# Fitting a minibinder to a STAS domain

How can a small helical protein cover greasy side chains when charged and polar groups lie right beside them? That is the problem posed by this site on a STAS domain-containing protein from Nisaea. Burying nonpolar surface is generally favorable, but polar groups that lose their water need new partners.

Target sequence: MTIIVQSSNTDHDISICGAFDAALAFEAKSAFQLVIDAGGNVRLDMSKTDFIDSSGIGAIVFLYKRLVMQSRTLELHGVNGQPRDLIAMLRLDRAIPTNPLAA

Starting binder sequence: ESFLRELVRFLKTLSPRDQERFARGAARFDESFVRDYAEGPGELERRLREFFKNEKAAARIARRILAEEEENQ

Predicted starting complex, target first:
Amino acid sequence: MTIIVQSSNTDHDISICGAFDAALAFEAKSAFQLVIDAGGNVRLDMSKTDFIDSSGIGAIVFLYKRLVMQSRTLELHGVNGQPRDLIAMLRLDRAIPTNPLAA
Amino acid sequence: ESFLRELVRFLKTLSPRDQERFARGAARFDESFVRDYAEGPGELERRLREFFKNEKAAARIARRILAEEEENQ
């Protein structure tokens, strides 16, 4: 399983494992839509994400914008390696809290 | 400096494997994914449009530089 959704008290933890590329982004949009429809805040765990490309970035932005429209929050956790470097280069971490300190 | 140069510089820091993965992703990227979500006047949206617009070219340039470095060794 490359996407795992765990929900608690209306909030959701979504884990992305492996390469967040076009194939996973296509699957992720369905899972993200279910979470968008459910309400609550979202934490995206990327600690096991070893790669991301434009499709993965697009999927994250899709989720972010849908949540912001509903005054809900998205955080990216465990971001490391190539995904961290791409997210920083795009300054996506200025819009979406990325690796926030123990909060 | 131009966004294309920034992106090429970023790609050059990646392993050859990740450069190739990125290039393949760029070739398969479906712009309809982001058309509605990269619209707007904000800095994030503007930078994302630059990224999606330039990623194929950046990947080709980075790959050419890597190939030239291998030939010079």

All structures and binding effects here are computed, not measured. Each mutant is made from the best design so far and compared with it, and swaps always refer to the binder. Both chains happen to have a Phe51.

## F22L+L48Y

What if helix 2 gives up a ring while helix 4 gains one?

Prediction: The pair is predicted to weaken binding greatly. Leu22 still meets target Phe51. Tyr48 trades leucine's contact with target Val61 for Ile57 and Ser54, hydrogen-bonding to the serine's backbone. Binder Phe51 loses target Ile57, suggesting that the tyrosine crowds its neighbor.

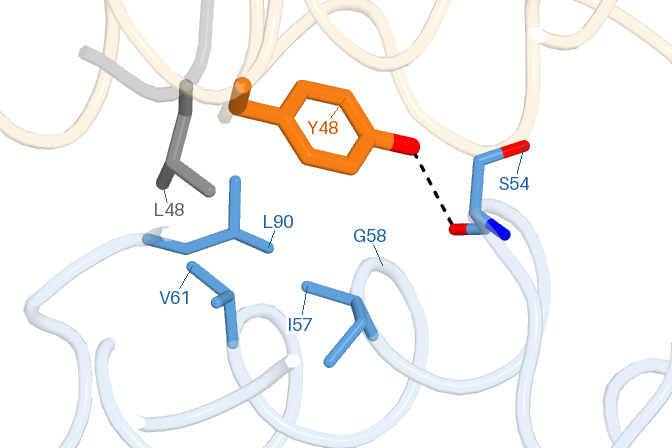
L48Y beside target Ser54, Ile57 and Val61, with the old side chain gray, the new one orange and target residues blue. The close-ups each come from a single predicted structure, whose polar contacts are dashed; the discussion ignores those that don't recur across predictions.

## R47Q+F51I

Can glutamine and isoleucine stand in for two larger helix 4 residues?

Prediction: This mutant is expected to be a far weaker binder, and it cannot be placed reliably. Previously, binder Phe51 lay against target Ser54, Ile57, Leu86 and Leu90, while Arg47 hydrogen-bonded to the backbone of target Met89. Either loss could matter.

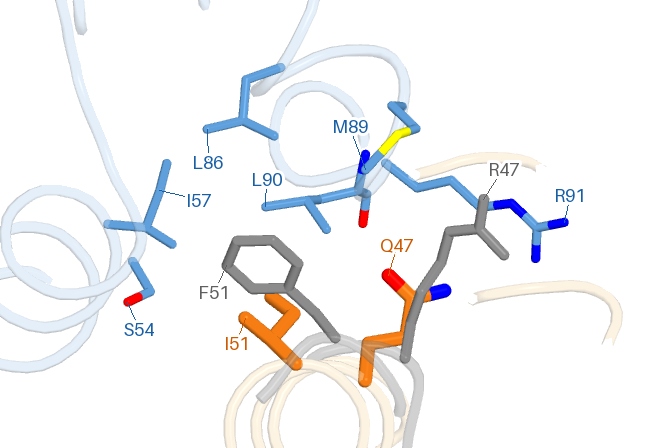
R47Q+F51I near target Ile57, Leu86, Met89 and Leu90.

## F29Y+R47W

What follows from a hydroxyl on a loop residue and a tryptophan in helix 4?

Prediction: Together they are predicted to be very damaging. Tyr29 only grazes target Ser54 and Ser55, where phenylalanine rested. Trp47 touches target Arg91 but gives up Leu90 and the Met89 backbone bond, which may outweigh relief from neighboring positive charges.

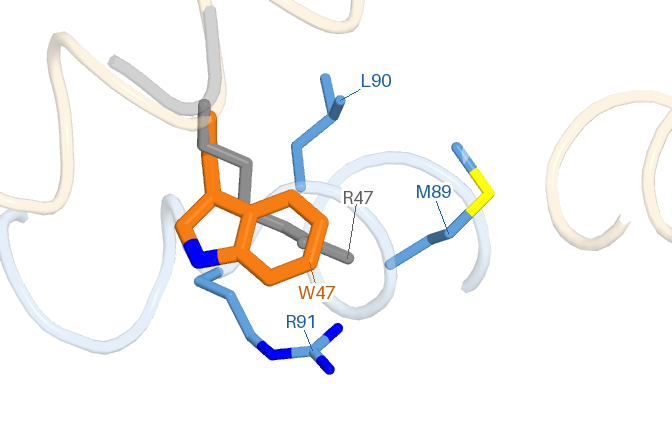
R47W beside target Met89, Leu90 and Arg91.

## F33L+E39A

How does the binder fare with smaller side chains in helix 3 and the following loop?

Prediction: The change is predicted to be advantageous, and both swaps are carried forward. Phe33 had no stable partner, and Leu33 merely brushes target Lys29. Ala39 drops glutamate's faint contact with target Lys65. Binder Tyr37 gains target Val61, so the benefit may be indirect.

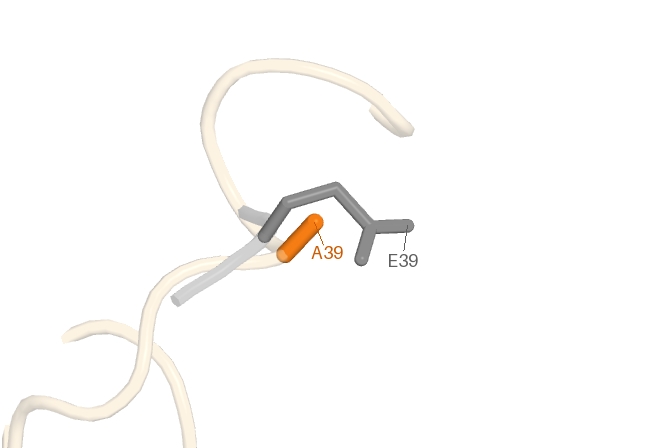
E39A, with no target residue near enough to draw.

## D36E+N72S

Does it matter if a helix 3 acid lengthens and a residue near the chain's end shrinks?

Prediction: These swaps are predicted to be neutral and are not kept. Neither position steadily engages the target before or after.

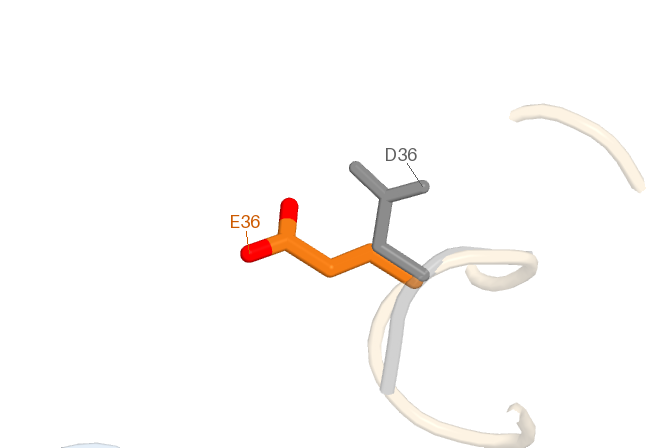
D36E, with no target residue within drawing range.

## F22H+F51K

Can histidine and lysine replace phenylalanines in helices 2 and 4?

Prediction: The mutant is predicted to bind far more weakly, with no dependable arrangement on the target. Phe22 had rested against target Phe51. Lysine at binder position 51 would bring a charge among the target's leucines, probably at a high cost in lost hydration.

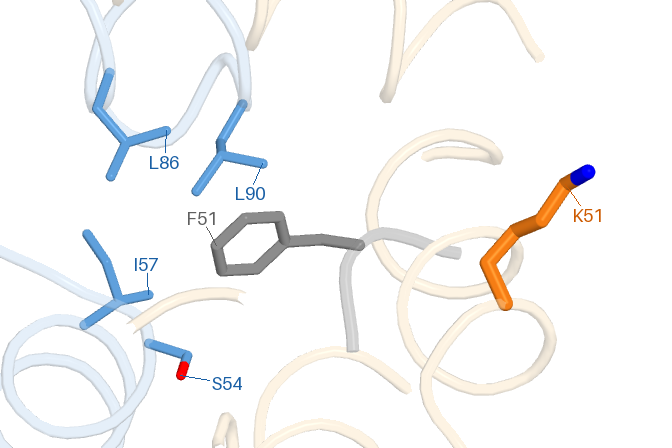
F51K laid onto the earlier design's pose, near target Ile57, Leu86 and Leu90.

## R21K+F29G

What if helix 2 changes one positive residue for another and a loop loses a side chain?

Prediction: The combination is predicted to be highly deleterious, leaving the binding geometry uncertain. Arg21 had formed a salt bridge with target Asp50 and leaned on target Phe51, a dual role lysine may fill poorly. Gly29 has no side chain to offer target Ser54 and may loosen the loop.

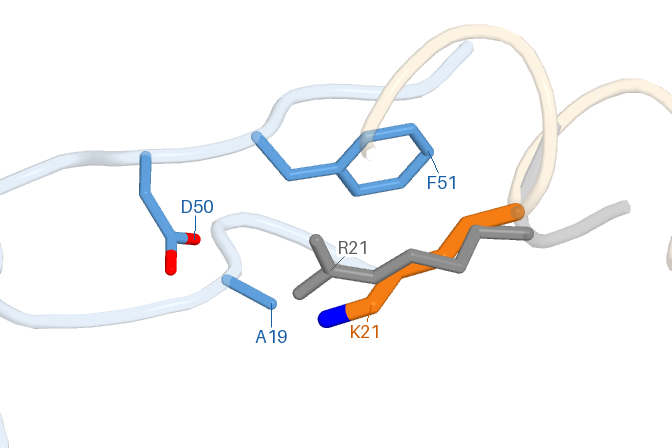
R21K overlaid on the earlier pose, with target Ala19, Asp50 and Phe51.

## F51N+E55Q

How do two amides fare in helix 4?

Prediction: A much weaker binder is expected, and no trustworthy complex emerges. Glutamine could in principle keep Glu55's hydrogen bond to target Ser54. Small, polar Asn51 seems the likelier problem, since it can hardly cover the same nonpolar patch as a ring.

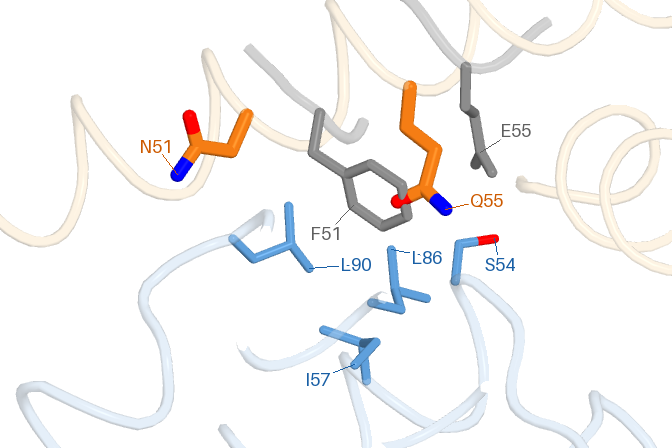
F51N+E55Q superimposed on the earlier pose, near target Ser54, Ile57, Leu86 and Leu90.

## F22Y+L44P

What comes of tyrosine in helix 2 and proline in helix 4?

Prediction: Binding is predicted to weaken sharply. Tyr22 keeps target Phe51 and adds hydrogen bonds to target Gln82 and the Ile52 backbone. Pro44 touches target Arg91 and Ala95 instead of Leu92, and may distort its helix. Extra hydrogen bonds do not guarantee a better design.

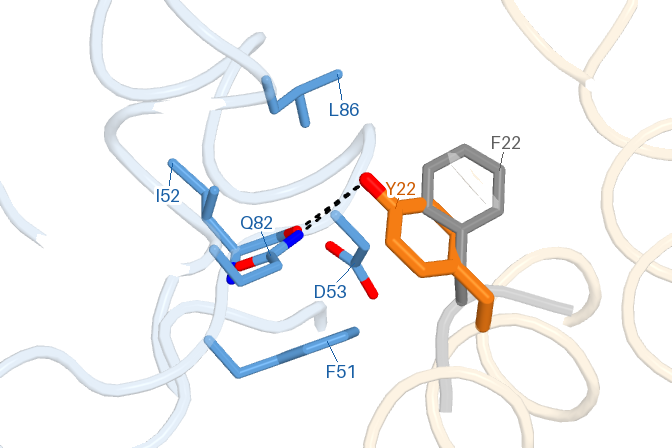
F22Y among target Phe51, Ile52, Asp53 and Gln82.

## R47M+E55T

Suppose helix 4 sheds one positive and one negative charge: what happens?

Prediction: The pair is predicted to be damaging. Thr55 preserves the hydrogen bond to target Ser54. Met47 retains target Leu90 and removes the like-charge pairing with Arg91, but cannot donate a hydrogen bond to the Met89 backbone, a plausible source of the loss.

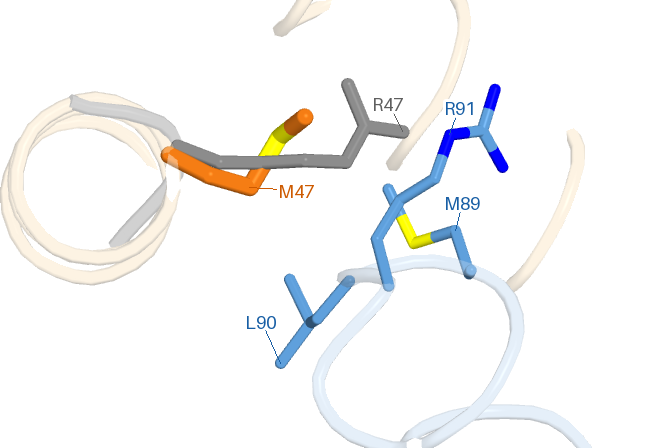
R47M beside target Met89, Leu90 and Arg91.

## E6V+D18W

Can nonpolar residues replace acids in helices 1 and 2?

Prediction: This mutant is predicted to bind much more weakly, and its placement is unresolved. Glu6 had touched target Met89, and Asp18 target Phe51. Tryptophan may be too bulky here, though its effect cannot be separated from valine's.

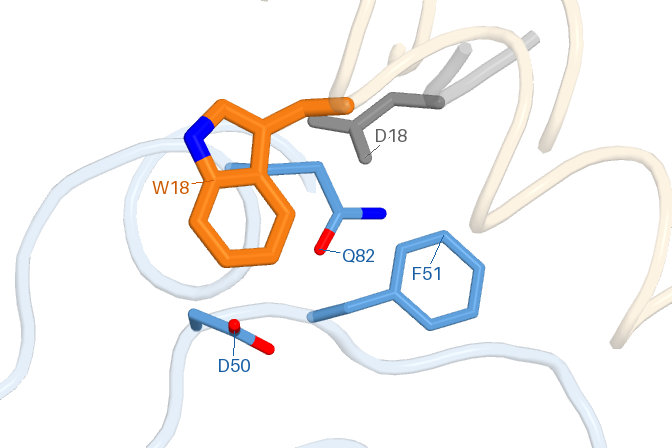
D18W laid onto the earlier pose, by target Asp50, Phe51 and Gln82.

## E45A+F51L

What if helix 4 trades an acid for alanine and a ring for leucine?

Prediction: These swaps are predicted to be strongly deleterious. Ala45 forfeits the salt bridge to target Lys65. Leu51 still reaches target Ser54 and Leu90 but misses Ile57 and Leu86, suggesting that this position needs size and shape as well as greasiness.

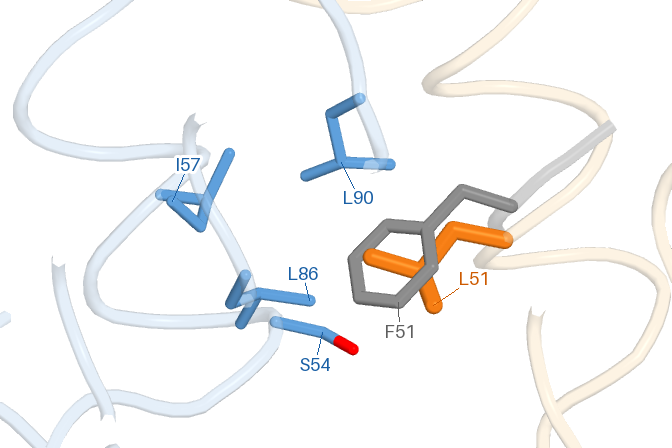
F51L with target Ser54, Ile57, Leu86 and Leu90.

## Y37V+E55Q

What does valine in helix 3 do alongside glutamine in helix 4?

Prediction: The pair is predicted to strengthen binding, and both swaps join the best design so far. Val37 loses tyrosine's hydrogen bond to the target Gly58 backbone but keeps Val61, Phe62 and a backbone hydrogen bond to Lys65. Gln55 retains the bond to target Ser54 and now nestles against it, while the backbone of binder Ala39 gains a bond to target Lys65. The surfaces may fit more closely, though neither swap can take sole credit.

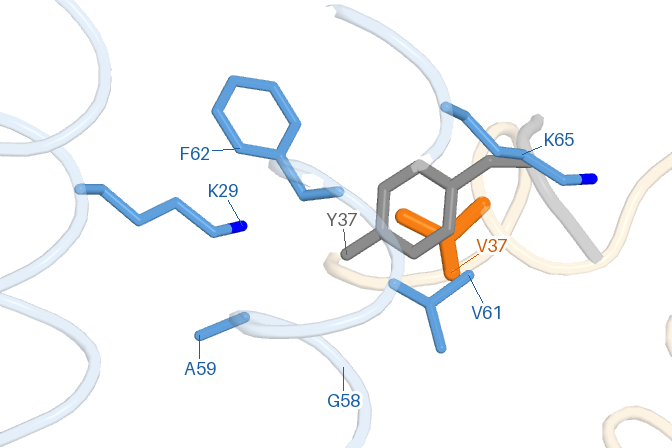
Y37V near target Gly58, Val61, Phe62 and Lys65.

## R21L+R47K

Can leucine and lysine take over from arginines in helices 2 and 4?

Prediction: The result is expected to be a far weaker binder. Leu21 keeps target Phe51 but loses the Asp50 salt bridge. Lys47 stays near the positive target Arg91 without bonding to the Met89 backbone, so it seems to keep arginine's drawback while losing a benefit.

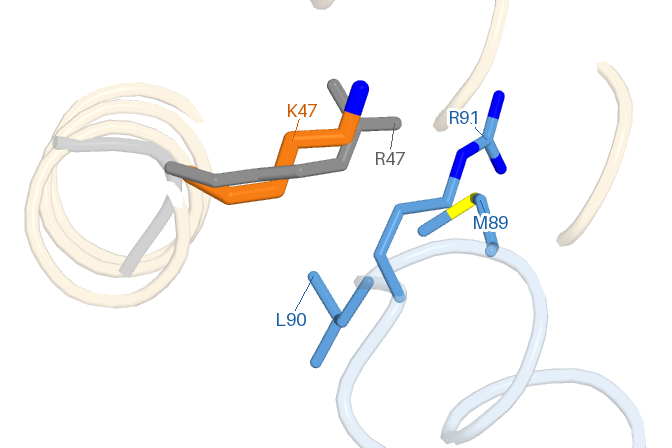
R47K beside target Met89, Leu90 and Arg91.

## D18N+F29V

What if a helix 2 acid becomes an amide and a loop ring becomes valine?

Prediction: Both are predicted to be tolerated as a pair, with no clear gain, so they are not kept. Asn18 still meets target Phe51 and Val29 still meets target Ser54, suggesting that neither the charge nor the ring is essential. Binder Asp36 also gains a salt bridge to target Arg66.

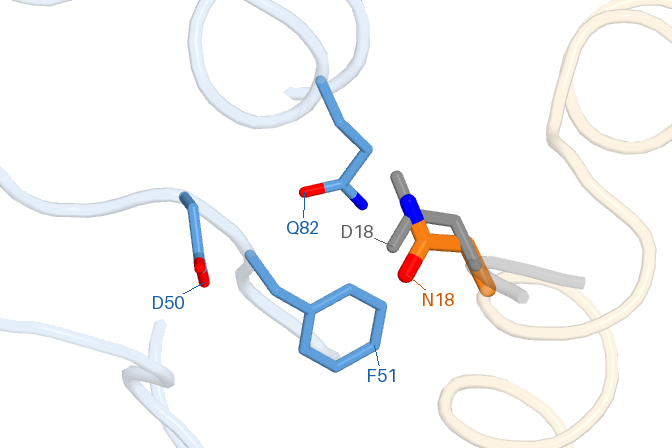
D18N by target Asp50, Phe51 and Gln82.

## L7V+F22P

How do valine in helix 1 and proline in helix 2 fare?

Prediction: They are predicted to be severely damaging, with no reliable bound structure. Leu7 only skimmed target Met89, whereas Phe22 lay against target Phe51 and Asp53. Proline removes that ring and a backbone hydrogen-bond donor, possibly disrupting the helix.

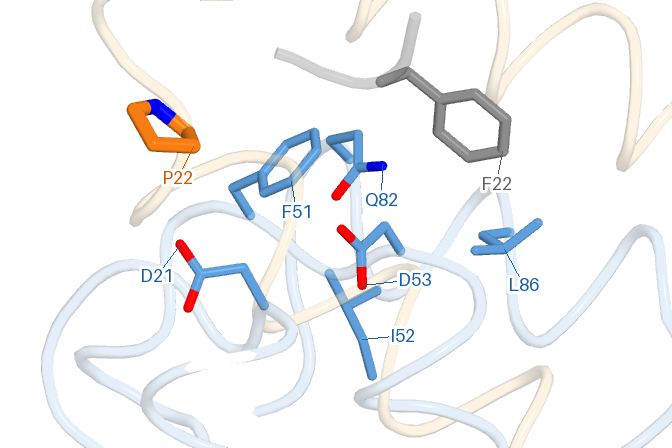
F22P overlaid on the earlier pose, near target Phe51, Ile52, Asp53 and Gln82.

## What this target wants

The best design overall carries F33L+Y37V+E39A+E55Q and is predicted to bind more tightly than the start, with a confidently modelled interface.

Final sequence: ESFLRELVRFLKTLSPRDQERFARGAARFDESLVRDVAAGPGELERRLREFFKNQKAAARIARRILAEEEENQ

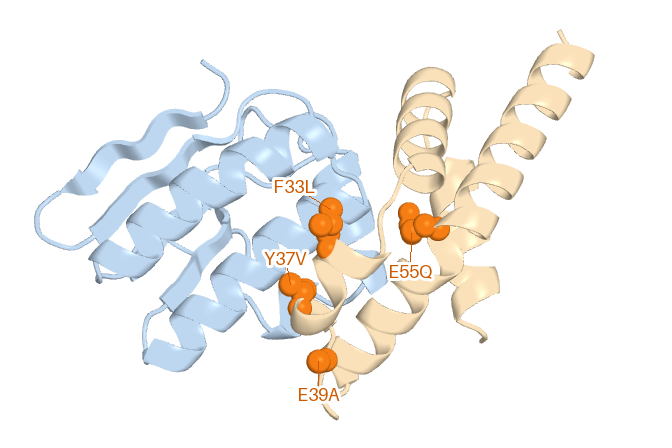
The final complex, with the target pale blue, the binder pale orange and side chains that differ from the start as orange spheres.

The predictions favor a nonpolar center: binder Phe51 against target Ile57, Leu86 and Leu90, and binder Phe22 against target Phe51. Binder Leu44 and Leu48 cover target Leu92 and Val61. The binder's Phe3, Phe10 and Phe52 extend the interface but were never swapped.

Around this center, they favor well-placed polar partners: Arg21 for target Asp50, Glu45 for target Lys65, and Arg47 for the target Met89 backbone. Smaller side chains at binder positions 33, 37 and 39 also suit the models, along with neutral Gln55 facing target Ser54.

Because swaps came in pairs, advice on single positions remains an inference. The predictions argue against replacing the binder's rings at 22 and 51 or its arginines at 21 and 47, adding bulk at 18 or 48, and putting proline in interface helices.